Scientist: The target is Peptidase M15, a bacterial protein, with this sequence: MTTEQWMTIKHFTYREFVSPDTGEENMDYRMVHFLDIMRQILGFPIVITSGYRTPEYNAKIGGVADSAHLRGLAVDIKCVSSFTRWKIVNFVMNWYNGVEVRRAGIGDTFLHIDIDSSLPNPVMWTY

The starting nanobody, numbered sequentially along its chain, is: QVQLQESGGGLVQPGGSLRLSCAASGTDKEIYNMGWYRQAPGKERELVASIINPDNTDYAESVEGRFTISRDNVKNTLYLQMNSLKPEDTAMYYCRDSVRRSWGQGTQVTVSS

Predicted structure:
């Protein structure tokens, strides 16, 4: 994303979405804008645990070769409580603002969401 | 795929300390989004601590302030430092790789006088 695009984002900074190995950020604006709206409406912090990944970092942590994180179209969100999980999943599955989240993975301690139309969709899975 | 091997359990007196280790093998990939769980006899398995990256840890209320989760990416090893141990901490402790859905075999921690 550009500096101008980041200036429109109210609840997040680029540092939350960098690949940890290089500090590079290559998020798609639609994904970040969706998160910004979600944060505003839900009224509680959304902790990003993974955003953009370099090909090297993705391979290093065992990510799939065609991961949506490589294109900046995906985030992993910290999600431990059942209440928080329900609130986020309910929002993600029902909210439409010109961006539709069609892919989600549900883990014990995190959620994966993405807007990558090049991957099989709609789909939801568990870790 | 990834194989997880726990170690460091044992018998310890109340107030004592143990450090559990979980070595990941069977792949060259770094561990990511890892957790420690425990199961006492007759109880359900519960999350004790989780780590997604160095800055994102979470703890069960019953262990917060006493236990510390960490990892060494060079050794591909997950740790649980357990201080001020109590009899209620007695359980089988399991390492989990949440992304690869793998469990270790467990290591027994017994806290008794």

All structures and binding effects here are computed predictions, not measurements.

I'm deciding whether to order the I52A mutant. Is it predicted to bind better or worse than the starting design?

Colleague: Much better, so it becomes the running best. This CDR2 position rests against the target's T49 as either isoleucine or alanine, while the binder's V99 gains contact with target F110. The smaller side chain may let the binder settle differently, though the contacts hardly explain so large a gain.

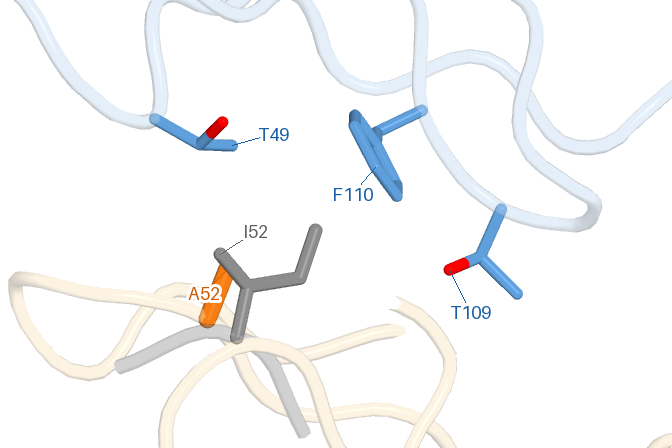
I52A is shown near target T49, T109 and F110, with the old side chain gray, the new one orange and target residues blue. Dashes in these pictures mark polar contacts in a single prediction; the text follows the consensus of the predictions, so the two can differ.

Scientist: Is E30I/P54G/N56F/T57I a weaker or stronger partner?

Colleague: Weaker, the prediction suggests. In CDR1, I30 keeps the backbone hydrogen bond to target K60 but loses glutamate's salt bridge. In CDR2, G54 gives up a faint contact with target T49, F56 reaches V47 as well as T49, and I57 keeps the backbone bond to K78. The lost charge pair may matter, but no swap is isolated.

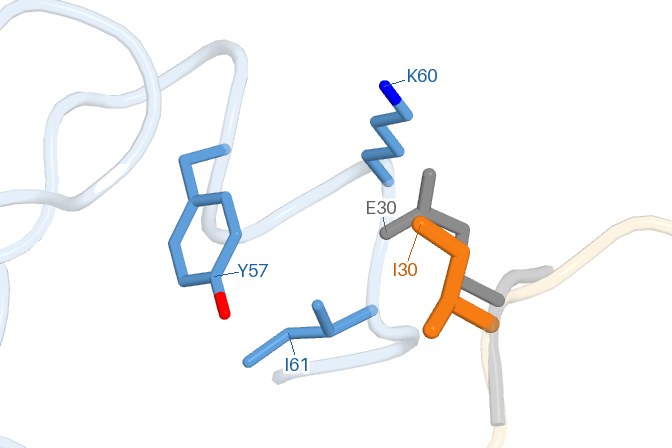
E30I is shown with target Y57, K60 and I61.

Scientist: How does R96N fare against the running best?

Colleague: Far worse, with no reliable complex predicted. R96 in CDR3 forms a salt bridge with target D108. Asparagine is shorter and neutral, so it probably cannot replace that anchor.

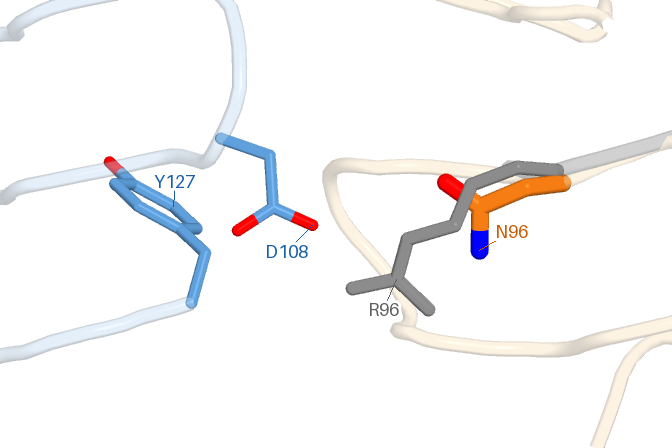
R96N is shown with target D108 and Y127.

Scientist: Can you give me the expected binding consequence of R100D?

Colleague: Decline, and a steep one. R100 in CDR3 donates a hydrogen bond to the backbone of target I61. Aspartate is short, oppositely charged and lacks a side-chain donor, which may be why the mutant finds no dependable placement.

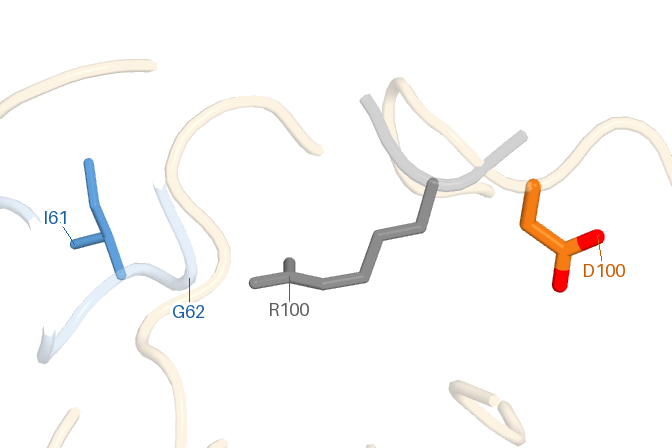
R100D, laid onto the earlier design's pose, is shown with target I61 and G62.

Scientist: Should I expect E30W/S50T/S98I/R101Y to bind better or worse?

Colleague: Much worse, and its modelled position is uncertain. In the running best, E30 pairs with target K60, and the binder's S50 in CDR2 lies against target T109. In CDR3, S98 hydrogen-bonds to target D108 and R101 to the backbone of Y127. Several polar links are at risk together, so I can't single one out.

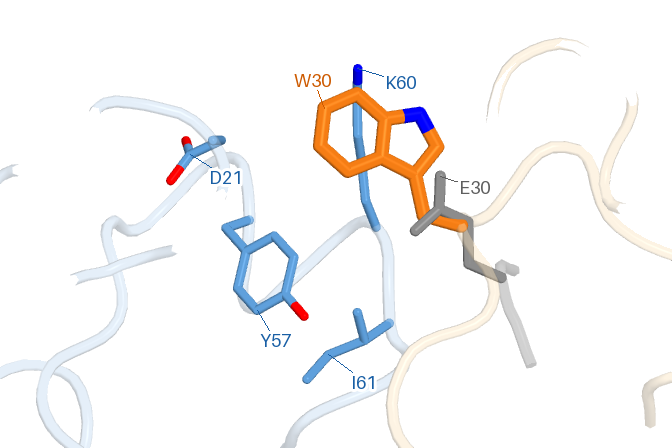
E30W is shown with target D21, Y57, K60 and I61.

Scientist: Does K29Y/E30F/N56Q/R100Y make a weaker or stronger partner?

Colleague: Far weaker, by prediction, with no convincing arrangement. K29 in CDR1 normally hydrogen-bonds to the backbone of target A59, while E30 holds K60, R100 holds I61 and N56 meets T49. Three charged residues become aromatics along one helical stretch of the target, which plausibly undoes its polar attachments.

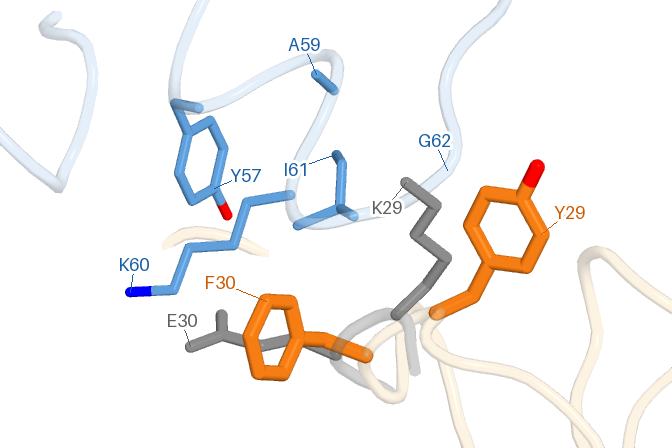
K29Y and E30F, laid onto the earlier design's pose, are shown with target Y57, A59, K60, I61 and G62.

Scientist: Briefly, how does D58S compare?

Colleague: It fares far worse in the modelling, which cannot place it with confidence. D58 in CDR2 sits against target K78 and V80. Serine removes a negative charge beside that lysine, so I suspect lost electrostatic attraction, although the running best shows no salt bridge there.

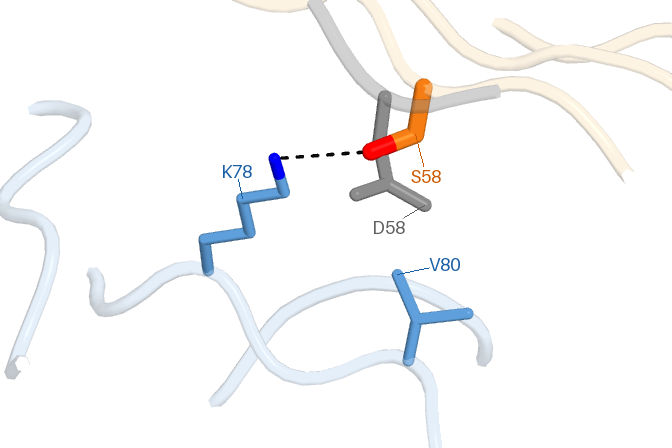
D58S is shown with target K78 and V80.

Scientist: And the consequence of E30I/N53R/N56F/T57I?

Colleague: Decline, predicted to be severe, leaving no trustworthy pose. The binder's N53 in CDR2 hydrogen-bonds to target Y57, and a long, charged arginine may fit poorly there. The other three swaps kept a pose when combined with P54G, which casts suspicion on N53R without isolating it.

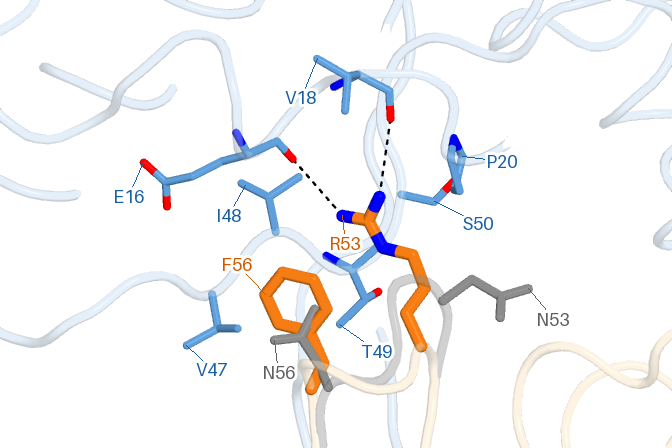
N53R and N56F are shown with target P20, V47, I48, T49 and S50.

Scientist: Would Y32R/S50A/R96H/R101K bind better or worse than the running best?

Colleague: Much worse, according to the prediction, and no clear binding mode emerges. Y32 in CDR1 hydrogen-bonds to the target's S50, R53 and D76 and leans on I61. The other swaps disturb contacts with target T109, D108 and Y127. Replacing R96 has already been costly alone, so the damage need not come from position 32.

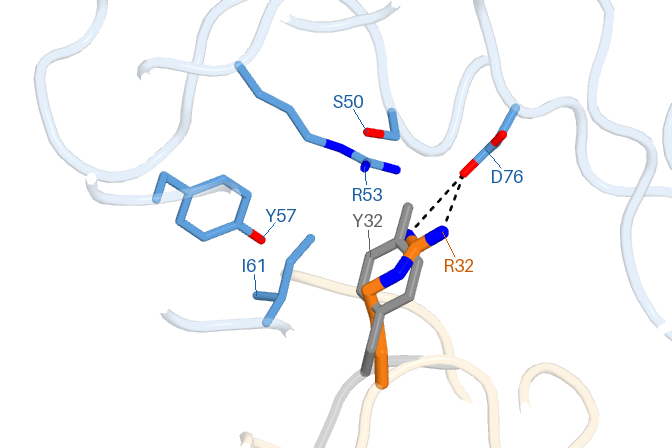
Y32R is shown with target S50, R53, Y57, I61 and D76.

Scientist: Is Y32F a weaker or stronger partner?

Colleague: Weaker, as modelled. Phenylalanine keeps the ring against target I61, but the hydrogen bonds to the target's S50, R53 and D76 disappear. Only a hydroxyl is removed, so this polar patch appears to reward that group.

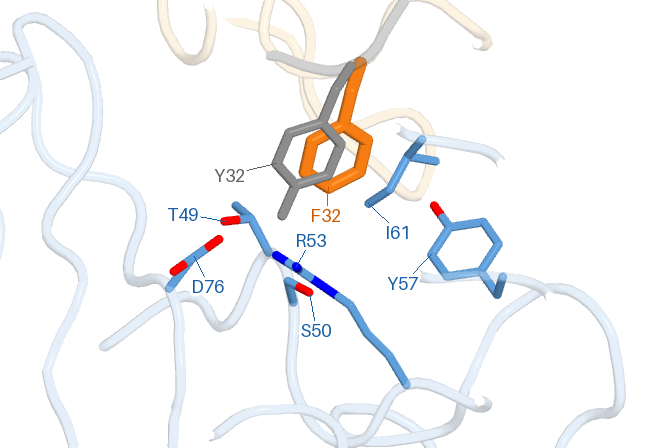
Y32F is shown with target T49, S50, R53, I61 and D76.

Scientist: How does V99I fare?

Colleague: About equally in the prediction, so it isn't kept. Valine at this CDR3 position contacts target F110, and isoleucine also reaches Y127. An extra contact evidently needn't bring a gain.

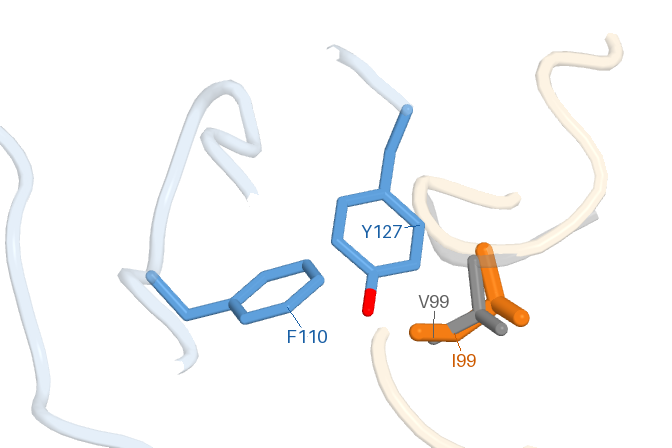
V99I is shown with target F110 and Y127.

Scientist: A verdict on the effect of R96G?

Colleague: Decline, a large one, with no credible complex predicted. Glycine leaves no side chain to pair with target D108. Together with R96N, this suggests that the site needs a long, positively charged residue.

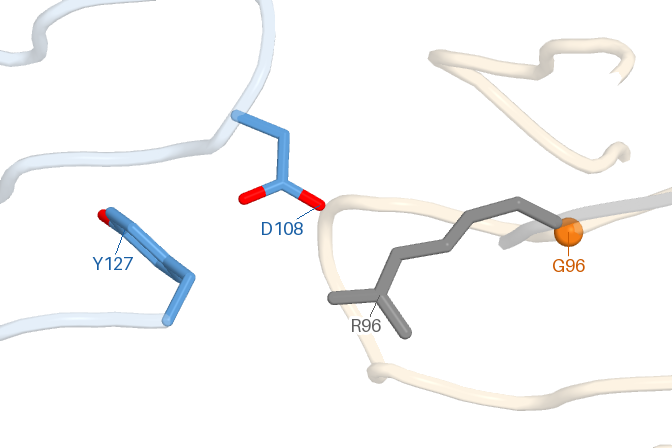
R96G is shown with target D108 and Y127.

Scientist: If I order R100M, should I expect better or worse binding?

Colleague: Much worse is the expectation, and its placement is unresolved. Methionine keeps much of arginine's length but cannot donate the hydrogen bond to the backbone of target I61. Since a neutral replacement also suffers, the acidic charge in R100D is probably not the whole explanation.

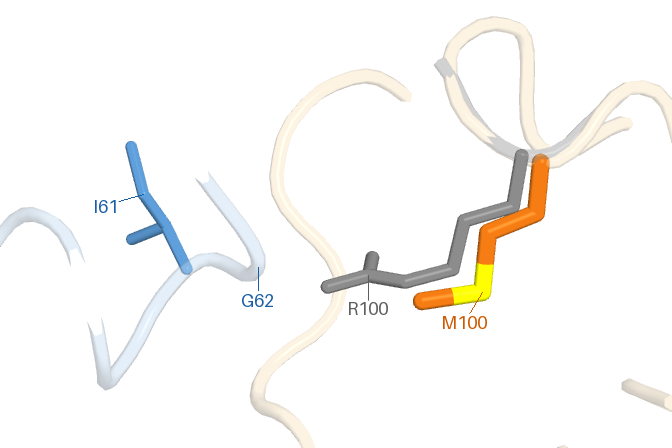
R100M is shown with target I61 and G62.

Scientist: Is V99Y weaker or stronger?

Colleague: Stronger, the model indicates, and it joins I52A in the running best. Position 99 trades contact with target F110 for contact with Y127. Isoleucine reaches Y127 without benefit, so tyrosine's broad aromatic ring may suit that neighbor better.

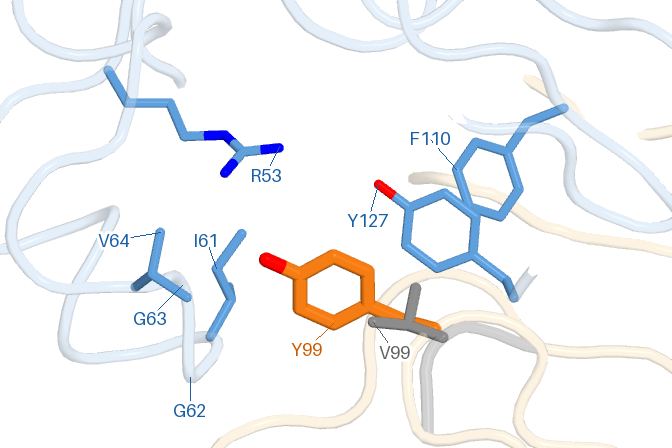
V99Y is shown with target R53, I61, G62, F110 and Y127.

Scientist: How does N56F alone compare with the running best?

Colleague: It is predicted to fare worse. Asparagine lies against target T49, and phenylalanine keeps that contact while adding V47. The added hydrophobic contact looks reasonable, so the contacts don't account for the drop.

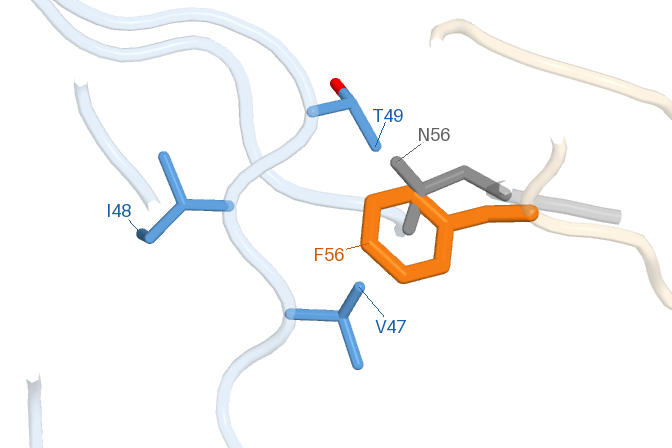
N56F is shown with target V47, I48 and T49.

Scientist: What's your verdict on N33A/A52I/N56F/R101G?

Colleague: Improvement, as computed, and all four swaps carry forward. A33 in CDR1 still meets target F110. The restored I52 now spans T49, T109 and F110, and F56 covers V47 and T49. G101 lets go of Y127, and S98 loses contact with F110. The binder's Y32 gains a hydrogen bond to target T49 and closer contact with the target's S50 and D76.

Perhaps trimming position 33 makes room for isoleucine, but no swap can take the credit. Alanine wins at 52 earlier and F56 loses alone, so their value seems to depend on their surroundings.

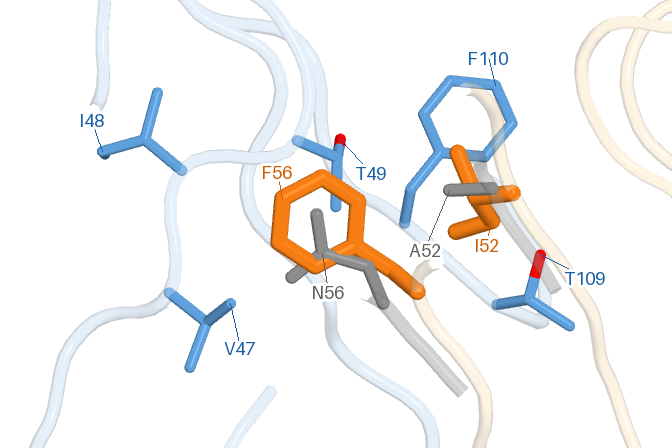
N56F and A52I are shown with target V47, I48, T49, T109 and F110.

Scientist: Does T57I bind better or worse?

Colleague: Neither, it's predicted to be about the same, and threonine stays. The binder's backbone hydrogen bond to target K78 fades to a marginal contact, apparently at little cost in this design.

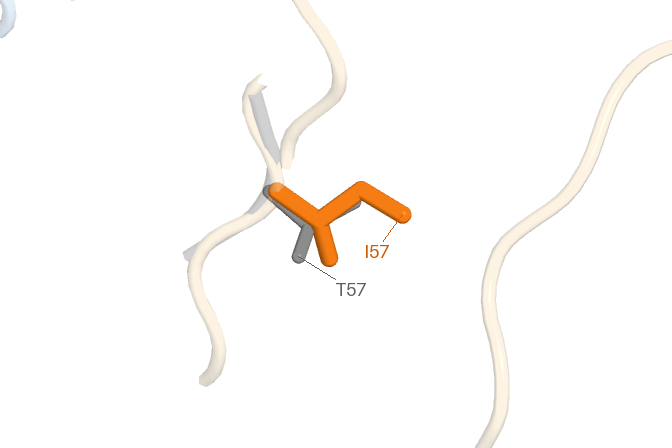
T57I is shown with no target residue close enough to be drawn.

Scientist: Is E30I/N53R/T57I/Y99L a weaker or stronger partner?

Colleague: Weaker in the prediction, so the running best stands. I30 loses the salt bridge to target K60, and arginine at binder position 53 only grazes target T49 and Y57, losing the hydrogen bond to Y57. I57 just brushes K78, while L99 still meets Y127 without an aromatic ring. T57I makes little difference alone, so the other swaps are likelier causes.

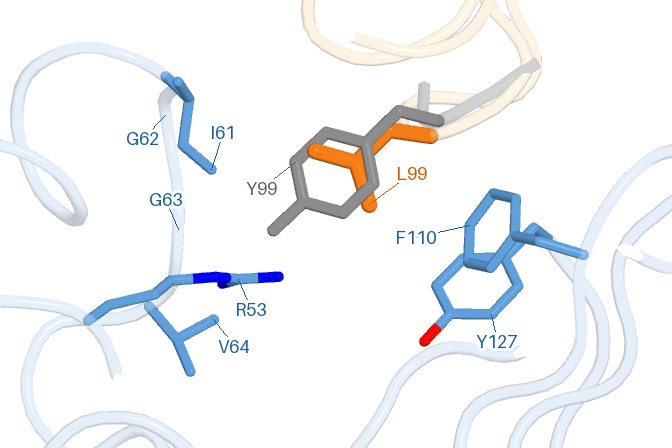
Y99L is shown with target R53, I61, G62, F110 and Y127.

Scientist: Which design comes out best overall?

Colleague: The one carrying N33A/N56F/V99Y/R101G relative to the start, with position 52 back to isoleucine. It is predicted to bind far better than the starting design, with a confidently modelled interface. Its sequence is: QVQLQESGGGLVQPGGSLRLSCAASGTDKEIYAMGWYRQAPGKERELVASIINPDFTDYAESVEGRFTISRDNVKNTLYLQMNSLKPEDTAMYYCRDSYRGSWGQGTQVTVSS

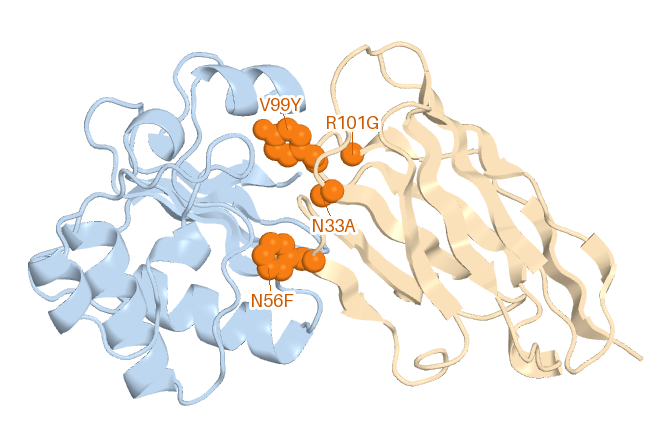
The whole final complex is shown with the target pale blue, the binder pale orange and side chains that differ from the start as orange spheres.

Scientist: What does this target want from a binder?

Colleague: The predictions favor polar anchors combined with well-fitted packing. Target D108 takes a salt bridge from the binder's R96 and hydrogen bonds from Y37 and S98. Position 32 favors tyrosine, with a ring for target I61 and a hydroxyl for the patch around D76. Position 58 favors aspartate, which forms a salt bridge with target K78 in the final design. Arginine is also favored at 100, although it has no steady contact in that last complex.

Tyrosine at 99 suits target Y127. The binder's A33, I52 and F56 cover target F110, T109, T49 and V47, and are best treated as a set along with G101. Keeping K29 for the target's A59 backbone, E30 for K60 and N53 for Y57 looks prudent, though they are changed only in combinations.

The predictions argue against replacing R96, R100 or D58, removing the Y32 hydroxyl, or adding hydrophobic bulk just to make more contact.